The starting design is an antibody Fv modelled against the crossover junction endodeoxyribonuclease RuvC from Candidatus Jorgensenbacteria. Nothing here has been made or assayed: the structures and outcomes are all computed.

Target: MIILGIDPGTVRIGIGVLEKRGGELLYKKSGLLEVGGGTDDATKLLRMERSLKKLIKEVKPERAGVEMLFFSKNKKTALAVGQARGVIIKTLVECGVPFVEISPIDTKIAVTGSGSSGKVAVAKMVSMILKSSFVGVVDDATDALAIAIAVSQKTLAERAEDGNRL

Starting design: VH: DVQLQESGPSLVKPSQTLSLTCSVTGDSINKNAWSWIRKFPGNRLEYMGYVNFDDGTYYNPSLKSRISITRDTSKNQYYLDLNSVTTEDTATYYCANGQMAYWGQGTLVTVSA VL: DIVLTQSPATLSVTPGNSVSLSCRASQSVDAYLHWYQQKSHESPRLLIKYADIRESGIPSRFRGRGRGTRFRLSINSVETEDFGMYFCQQSKKRNLTFGGGTKLEIK

Computed backbone of the complex, before any changes:
Amino acid sequence: MIILGIDPGTVRIGIGVLEKRGGELLYKKSGLLEVGGGTDDATKLLRMERSLKKLIKEVKPERAGVEMLFFSKNKKTALAVGQARGVIIKTLVECGVPFVEISPIDTKIAVTGSGSSGKVAVAKMVSMILKSSFVGVVDDATDALAIAIAVSQKTLAERAEDGNRL
Amino acid sequence: DVQLQESGPSLVKPSQTLSLTCSVTGDSINKNAWSWIRKFPGNRLEYMGYVNFDDGTYYNPSLKSRISITRDTSKNQYYLDLNSVTTEDTATYYCANGQMAYWGQGTLVTVSA
Amino acid sequence: DIVLTQSPATLSVTPGNSVSLSCRASQSVDAYLHWYQQKSHESPRLLIKYADIRESGIPSRFRGRGRGTRFRLSINSVETEDFGMYFCQQSKKRNLTFGGGTKLEIK
């Protein structure tokens, strides 16, 4: 099963791809979708969509995870993340990719066992779980891999409960 | 296993463009980011930048007006172009995967008249 | 840019003795600090990632510690194969930076 994790950061999008094969997680891809180079937000969002569509066509993910929007002190950051997140979700739906929304706390629990872990602890555990080094990437990419790990751990019962909101 | 190998000229004249190739085996370059790093005489290492799987790039701000990193997925190669070189660009040039876990052997490029 | 300052510049040691190398960052890098070894005529080899995790295949005599701005690499009972250059590298910012290196040489 090919799983795509997406961290819709402030100015760039973290991407993590892994394959779940039996009980093992195999590192496939990670990186950043760079949305810079345009002069306005609308152009950046269009480039984001195009890049994500290209990625989806290449990788053919069977499931995706997107980090939930979580309000913070930085209102400017929250608005930018919300815009990026909307484009990402629209693109996943258009491409027919099933997805789940994962809270930052649930991602941290899935990867480190603690919802209060810092970003570096997440990066350490991603490196250990996937048996790969990520010393040349910033935390956006390792956060996206962490989201993919969290998605890989959701059971059929958990997915059914998410779909059966009473 | 992933293997990387740098190739290109060992001598470049000032004001010319330094052009290097990294050949990658054991992985597809269209799946990851790929980096260039250089080591100056005196052992100072400098990160130069990367090219991403969507042709997006990041360049060291000190180089951004002179540097271009591109790729050719059909050849499984990526490239460094450094314009308007001076003797201060004399260094050993390394390619590396984006995770910085696999490095090439390095190629010495001397910039001299 | 985050400046990494390594000290000492050179360490002379008799094999069997232990050493400690220092890396100081100009601002906090949390634990996004990594250590490389580079022997003569070789490419850099990753030793320690995230301040204190040994890369696969690295002997247990190599140990990293630190957080924030101050980091150390310890080598217990130095072996003849350990002589060479050691670099720290940060990944807190996309503009990755390296320390100036510490040369470990035979006394």

Binder residues are marked HC for heavy chain or LC for light chain, numbered sequentially along each; unmarked residues belong to the target. HC CDR1 and CDR2 lie along the strand from Tyr27 to Glu34. HC CDR3 meets the loop around Phe134, and the LC covers the helix bearing Val120 and Lys124. Each design modifies the incumbent, the best so far.

## Design 1

We change HC phenylalanine 53 to aspartate, LC histidine 34 to leucine and LC lysine 92 to asparagine. The design comes out far behind in the prediction, with no reliable pose. HC Phe53 had rested against Ile15, Leu33 and Leu55, a greasy patch probably ill suited to a charge. But LC His34 had touched Val135, so the blame may be shared. We keep the start.

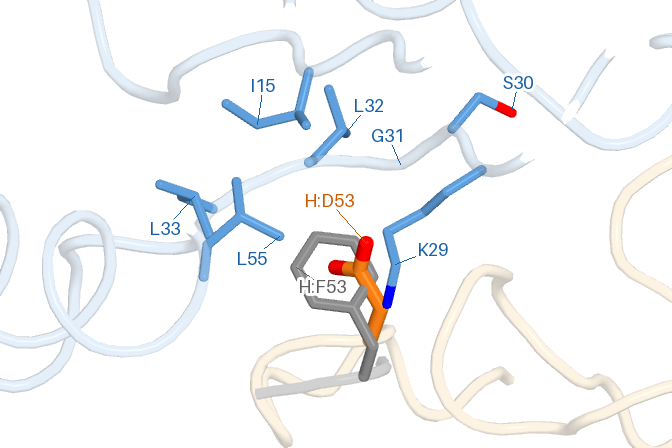
HC phenylalanine 53 to aspartate, overlaid on the earlier pose near Ile15, Leu33 and Leu55, with the old side chain gray, the new orange and the target blue. Only one of the repeated predictions is pictured each time, with dashes for its possible hydrogen bonds; some don't hold up in repeat predictions, and the text doesn't count them.

## Design 2

HC methionine 100 to isoleucine and LC isoleucine 53 to valine are together predicted to be tolerated. HC Ile100 keeps Gly136 but loses Val135; LC Val53 keeps Lys124 but loses Met128. Some reach can apparently be spared. With no gain, the incumbent stays.

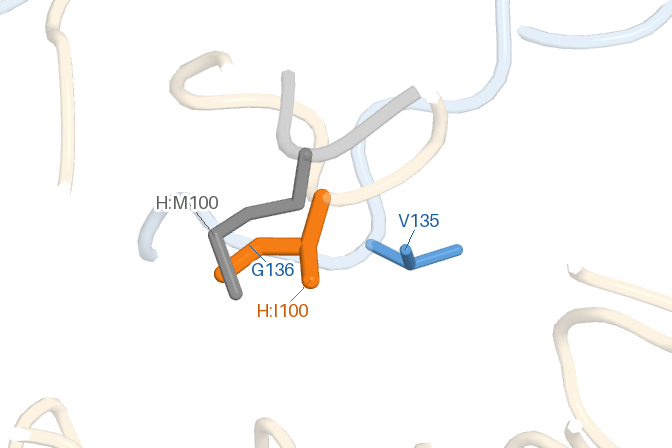
HC methionine 100 to isoleucine, beside Val135 and Gly136.

## Design 3

Next come HC aspartate 54 to asparagine and HC glutamine 99 to asparagine. This design comes out far ahead in the prediction and becomes the incumbent.

HC Asn54 sheds a charge while still touching Leu33. The shorter HC Asn99 retains Phe134 but gives up hydrogen bonds to Tyr27 and Val135. Meanwhile, HC Lys31 settles against Tyr27 and Lys28 and pairs its backbone with Ser30. A closer fit along the strand may explain the gain, though we cannot credit either substitution alone.

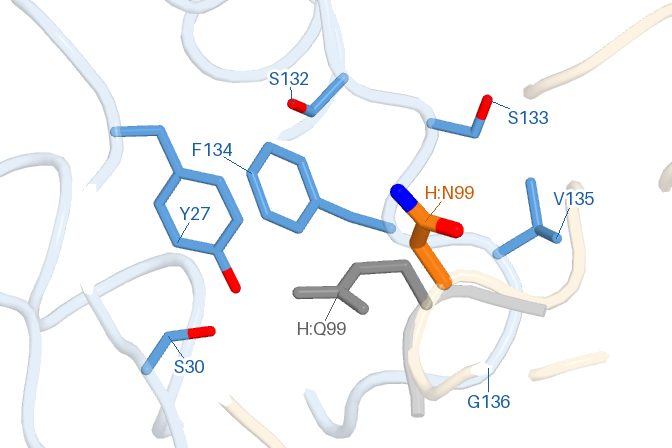
HC glutamine 99 to asparagine, with Tyr27 and the loop from Ser132 to Gly136.

## Design 4

HC tyrosine 50 to leucine, with HC glycine 98 to aspartate, is predicted to be severely damaging. The leucine cannot make the tyrosine's hydrogen bond to Glu34, and HC Asp98 brings a charge near Gly136 and Val137 without finding a partner. HC Lys31 also loses its new hold on the strand. Design 2 lost the Glu34 bond harmlessly, so that alone seems an insufficient explanation. Design 3 stays.

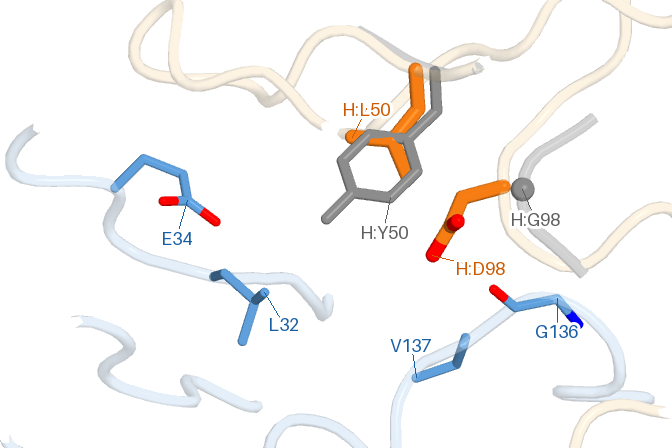
HC glycine 98 to aspartate and HC tyrosine 50 to leucine, with Leu32, Glu34, Gly136 and Val137.

## Design 5

Now we change HC threonine 57 to tyrosine and LC tyrosine 32 to methionine. The prediction puts the pair far behind, and we drop it. LC Tyr32 had both leaned on Val120 and hydrogen-bonded to Asp139; methionine, lacking a hydroxyl, manages only the former. That is the likelier cost, since HC position 57 merely grazes Glu34 either way.

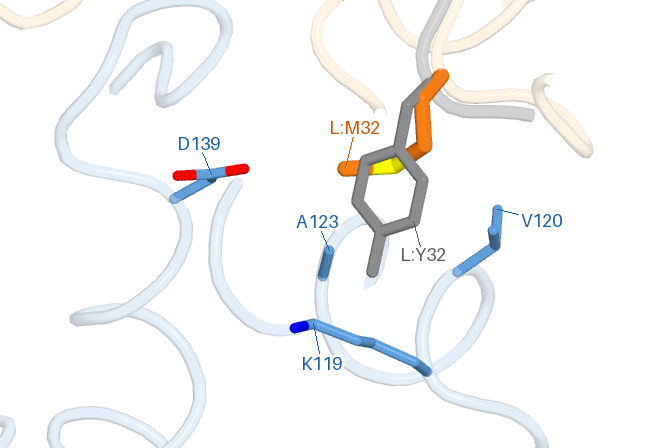
LC tyrosine 32 to methionine, near Val120 and Asp139.

## Design 6

This design combines HC glycine 98 to lysine, LC aspartate 30 to glutamate and LC glutamine 89 to leucine. It comes out behind in the prediction, leaving design 3 in place. HC Lys98 gains Val138 and a salt bridge to Asp140, but LC Leu89 cannot hydrogen-bond to the Val135 backbone as glutamine did. LC position 30 stays marginal. A new salt bridge does not guarantee a better design.

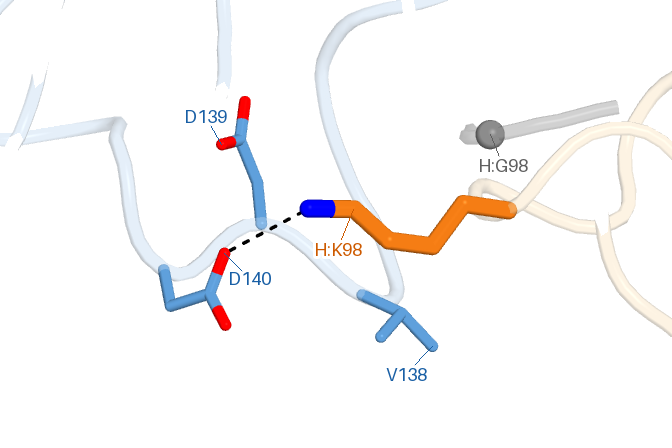
HC glycine 98 to lysine, beside Val138, Asp139 and Asp140.

## Design 7

In HC CDR1, lysine 31 to asparagine and asparagine 32 to glutamate are jointly predicted to be damaging. HC Asn31 touches Lys29 in place of Tyr27 and Lys28, and the backbone bond to Ser30 goes. HC Glu32 loses the hydrogen bond to Tyr27. The loop seems to sit less well on the strand, so neither substitution is kept.

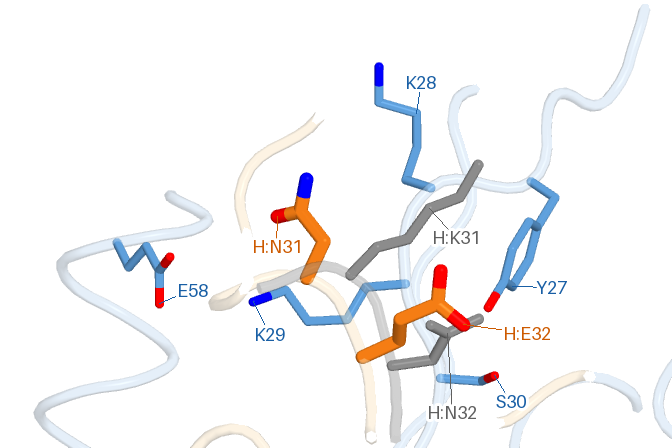
HC lysine 31 to asparagine and HC asparagine 32 to glutamate, along Tyr27 to Ser30.

## Design 8

In HC CDR3, we change methionine 100 to leucine and alanine 101 to glutamate. The design comes out about level in the prediction. Where alanine hardly reached Ser133, HC Glu101 hydrogen-bonds to its backbone and to Ser132. HC Leu100, however, loses Val135. Gain and loss may cancel, and the incumbent stands.

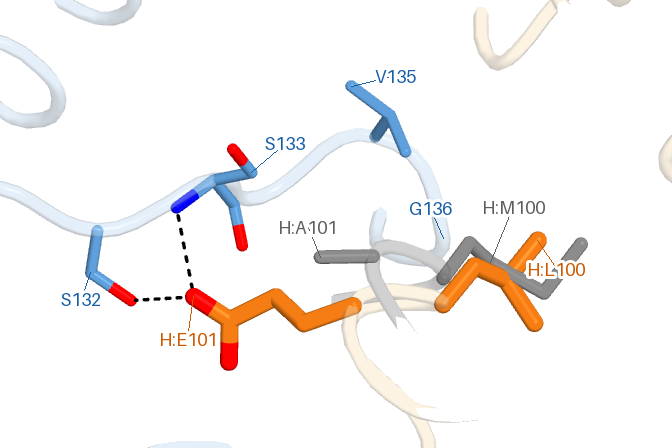
HC methionine 100 to leucine and HC alanine 101 to glutamate, with Ser132, Ser133, Val135 and Gly136.

## Design 9

HC alanine 101 to glutamate returns, now with LC isoleucine 53 to leucine. The combination is predicted to be advantageous and becomes the incumbent. The glutamate again bonds to Ser132 and Ser133, a serine-rich stretch offering donors for a carboxylate. LC Leu53 shifts the contact from Lys124 to Met128, a natural hydrophobic partner. The difference from design 8 could reflect this leucine, the retained HC Met100, or both.

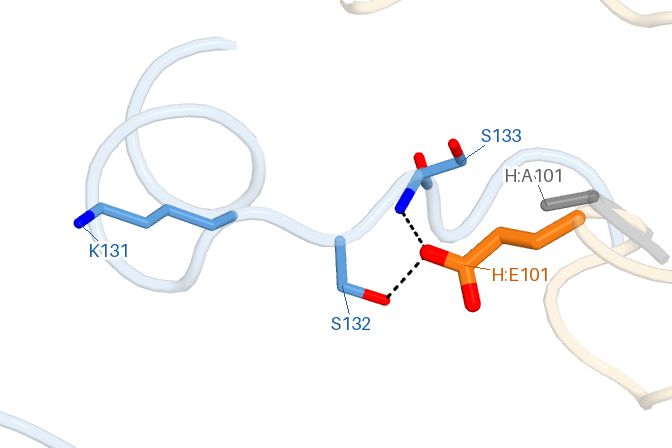
HC alanine 101 to glutamate, beside Lys131, Ser132 and Ser133.

## Design 10

We try HC glutamate 101 to aspartate, LC aspartate 30 to serine and LC tyrosine 50 to aspartate. This falls far behind in the prediction, and no pose can be trusted. LC Tyr50 had covered Ala123 and Lys124 while bonding to the backbone of Ser133 and Phe134, a span aspartate is unlikely to match. The shorter HC Asp101 may miss its serines, and LC Asp30 had touched Val120. Design 9 remains.

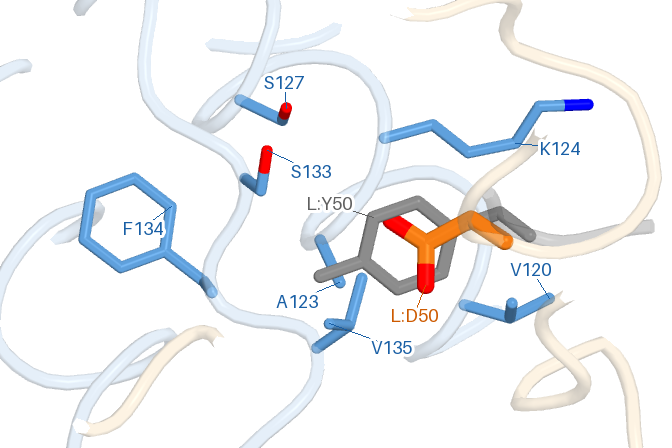
LC tyrosine 50 to aspartate, overlaid on the earlier pose among Ala123, Lys124, Ser133 and Phe134.

## Design 11

HC alanine 33 to leucine and HC phenylalanine 53 to leucine are predicted to be tolerated, without displacing the incumbent. HC Leu33 reaches Leu32, which alanine did not. HC Leu53 covers less than the ring but keeps Ile15 and Gly31 and pairs its backbone with Leu32. HC Asn52 loses its own bond to that backbone, so this looks like an even exchange.

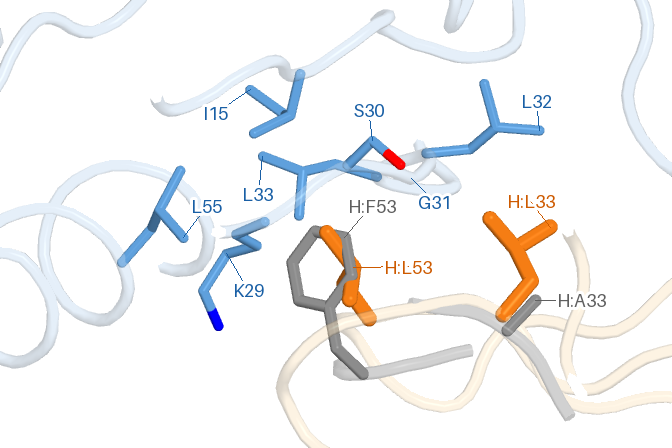
HC phenylalanine 53 to leucine and HC alanine 33 to leucine, with Ile15 and the strand from Lys29 to Leu33.

## Design 12

With HC lysine 31 to phenylalanine and HC asparagine 99 to glutamine, the design comes out behind in the prediction and is set aside. HC Gln99 adds contacts with Tyr27 and the loop backbone, so its contacts do not explain the decline. HC Phe31 moves to Lys29 and Leu55 and loses the backbone bond to Ser30, which may matter more.

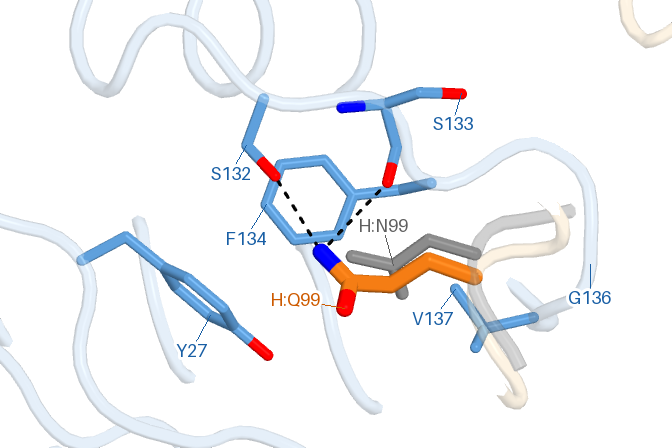
HC asparagine 99 to glutamine, among Tyr27, Ser133, Phe134 and Gly136.

## Design 13

We combine HC lysine 31 to asparagine, HC alanine 33 to leucine and HC phenylalanine 53 to leucine. The prediction puts this design ahead, and it is our new incumbent.

HC Asn31 gives up Tyr27 and Lys28 but keeps the Ser30 backbone bond. Both leucines contact Gly31 and Leu32, HC Leu53 pairs its backbone with Leu32, and HC Asn54 bonds to Ser51. Only the asparagine separates this from design 11, so it tips the balance here. Perhaps removing a positive charge beside Lys28 and Lys29 helps, provided the backbone pairing survives, as it did not in design 7.

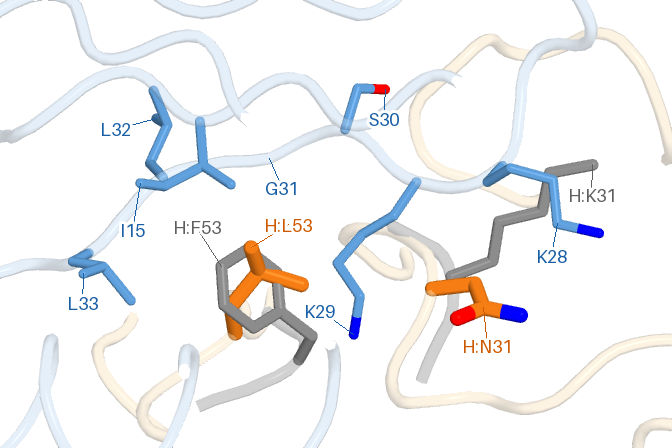
HC phenylalanine 53 to leucine and HC lysine 31 to asparagine, with Ile15 and the strand from Lys28 to Leu33.

## Design 14

HC leucine 53 to alanine, HC asparagine 99 to aspartate and LC aspartate 30 to tyrosine are together predicted to be severely damaging. No dependable pose emerges, and design 13 stays. Alanine probably cannot reach Ile15. Aspartate lacks the donor group of HC Asn99, which had bonded to Tyr27 and Ser132, and tyrosine adds bulk beside Val120. Any of these could contribute.

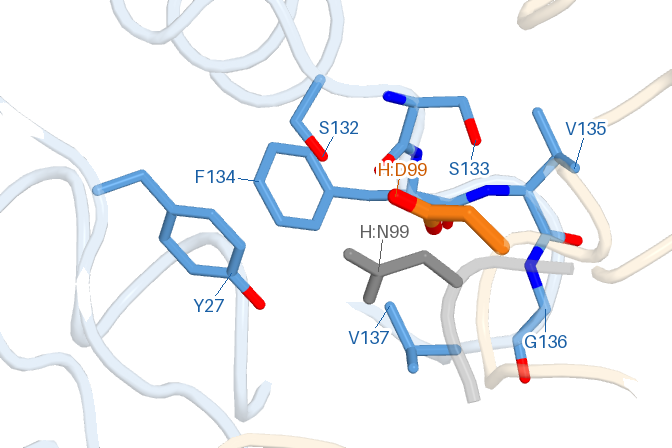
HC asparagine 99 to aspartate, overlaid on the earlier pose near Tyr27, Ser132 and Phe134.

## Design 15

Here we change HC leucine 53 to tyrosine, LC aspartate 30 to glutamate and LC arginine 94 to leucine. The design lands far behind the incumbent in the prediction. HC Tyr53 touches Ile15 and Leu55 but loses the Leu32 backbone bond, and HC Asn31 and HC Leu33 lose their strand contacts. LC Glu30 only brushes Val120. LC Leu94 removes a like charge near Arg12 but forfeits the Glu34 salt bridge. We keep none of them.

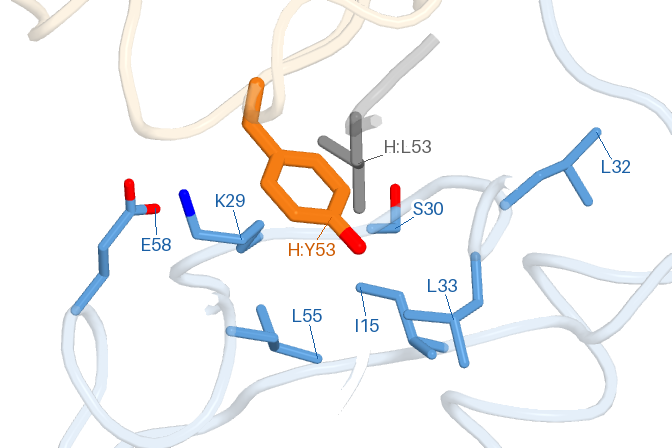
HC leucine 53 to tyrosine, among Ile15, Leu32, Leu33 and Leu55.

## Design 16

HC asparagine 31 to aspartate, with LC arginine 94 to glutamine, is predicted to be heavily damaging. HC Asp31 holds no lasting contact, and the Leu32 backbone pairing disappears. LC Gln94 leaves Arg12, Glu34 and Val138 for Gly38, Thr39 and Asp40, suggesting that the binder has shifted. The arginine's salt bridge may help fix the pose, though it is never removed alone. The incumbent stays.

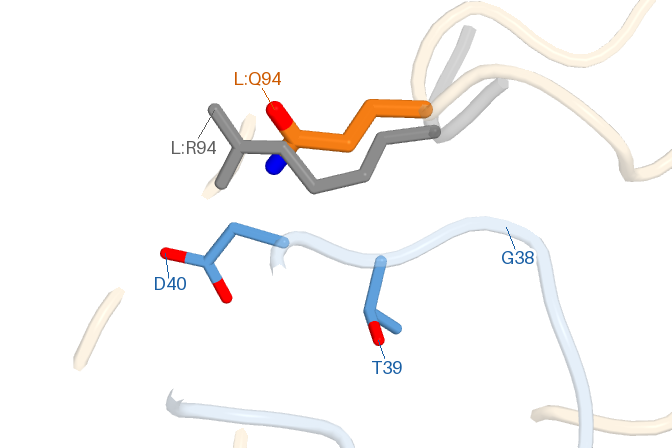
LC arginine 94 to glutamine, with the old binder overlaid on the new pose near Gly38, Thr39 and Asp40.

## What the predictions favor

Design 13 is the best overall, far ahead of the start in the prediction and with a confidently modelled interface. It carries HC Asn31, Leu33, Leu53, Asn54, Asn99 and Glu101, plus LC Leu53.

Final design: VH: DVQLQESGPSLVKPSQTLSLTCSVTGDSINNNLWSWIRKFPGNRLEYMGYVNLNDGTYYNPSLKSRISITRDTSKNQYYLDLNSVTTEDTATYYCANGNMEYWGQGTLVTVSA VL: DIVLTQSPATLSVTPGNSVSLSCRASQSVDAYLHWYQQKSHESPRLLIKYADLRESGIPSRFRGRGRGTRFRLSINSVETEDFGMYFCQQSKKRNLTFGGGTKLEIK

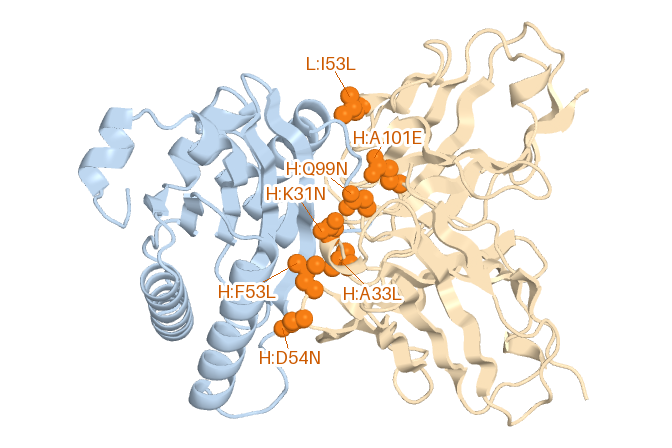
The final complex, with the target pale blue, the binder pale orange and side chains that differ from the start as orange spheres.

Along the strand, the predictions favor backbone pairing with Ser30 and Leu32, supported by neutral asparagines at HC 31 and 54 and hydrophobic side chains at HC 33 and 53. At the loop, they favor an amide at HC 99, preferably asparagine, and glutamate at HC 101 for Ser132, with LC Gln89 bonding to the Val135 backbone. On the helix, they favor tyrosines at LC 32 and 50 and leucine at LC 53. LC Arg94 appears worth keeping for Glu34, despite nearby Arg12.

Since substitutions came in groups, the warnings are inferences. The predictions argue against charged or tiny side chains facing Ile15, acids at HC 31, 32 or 99, replacing HC Gly98 with a charge, and added contacts that cost the binder its backbone pairing with the strand.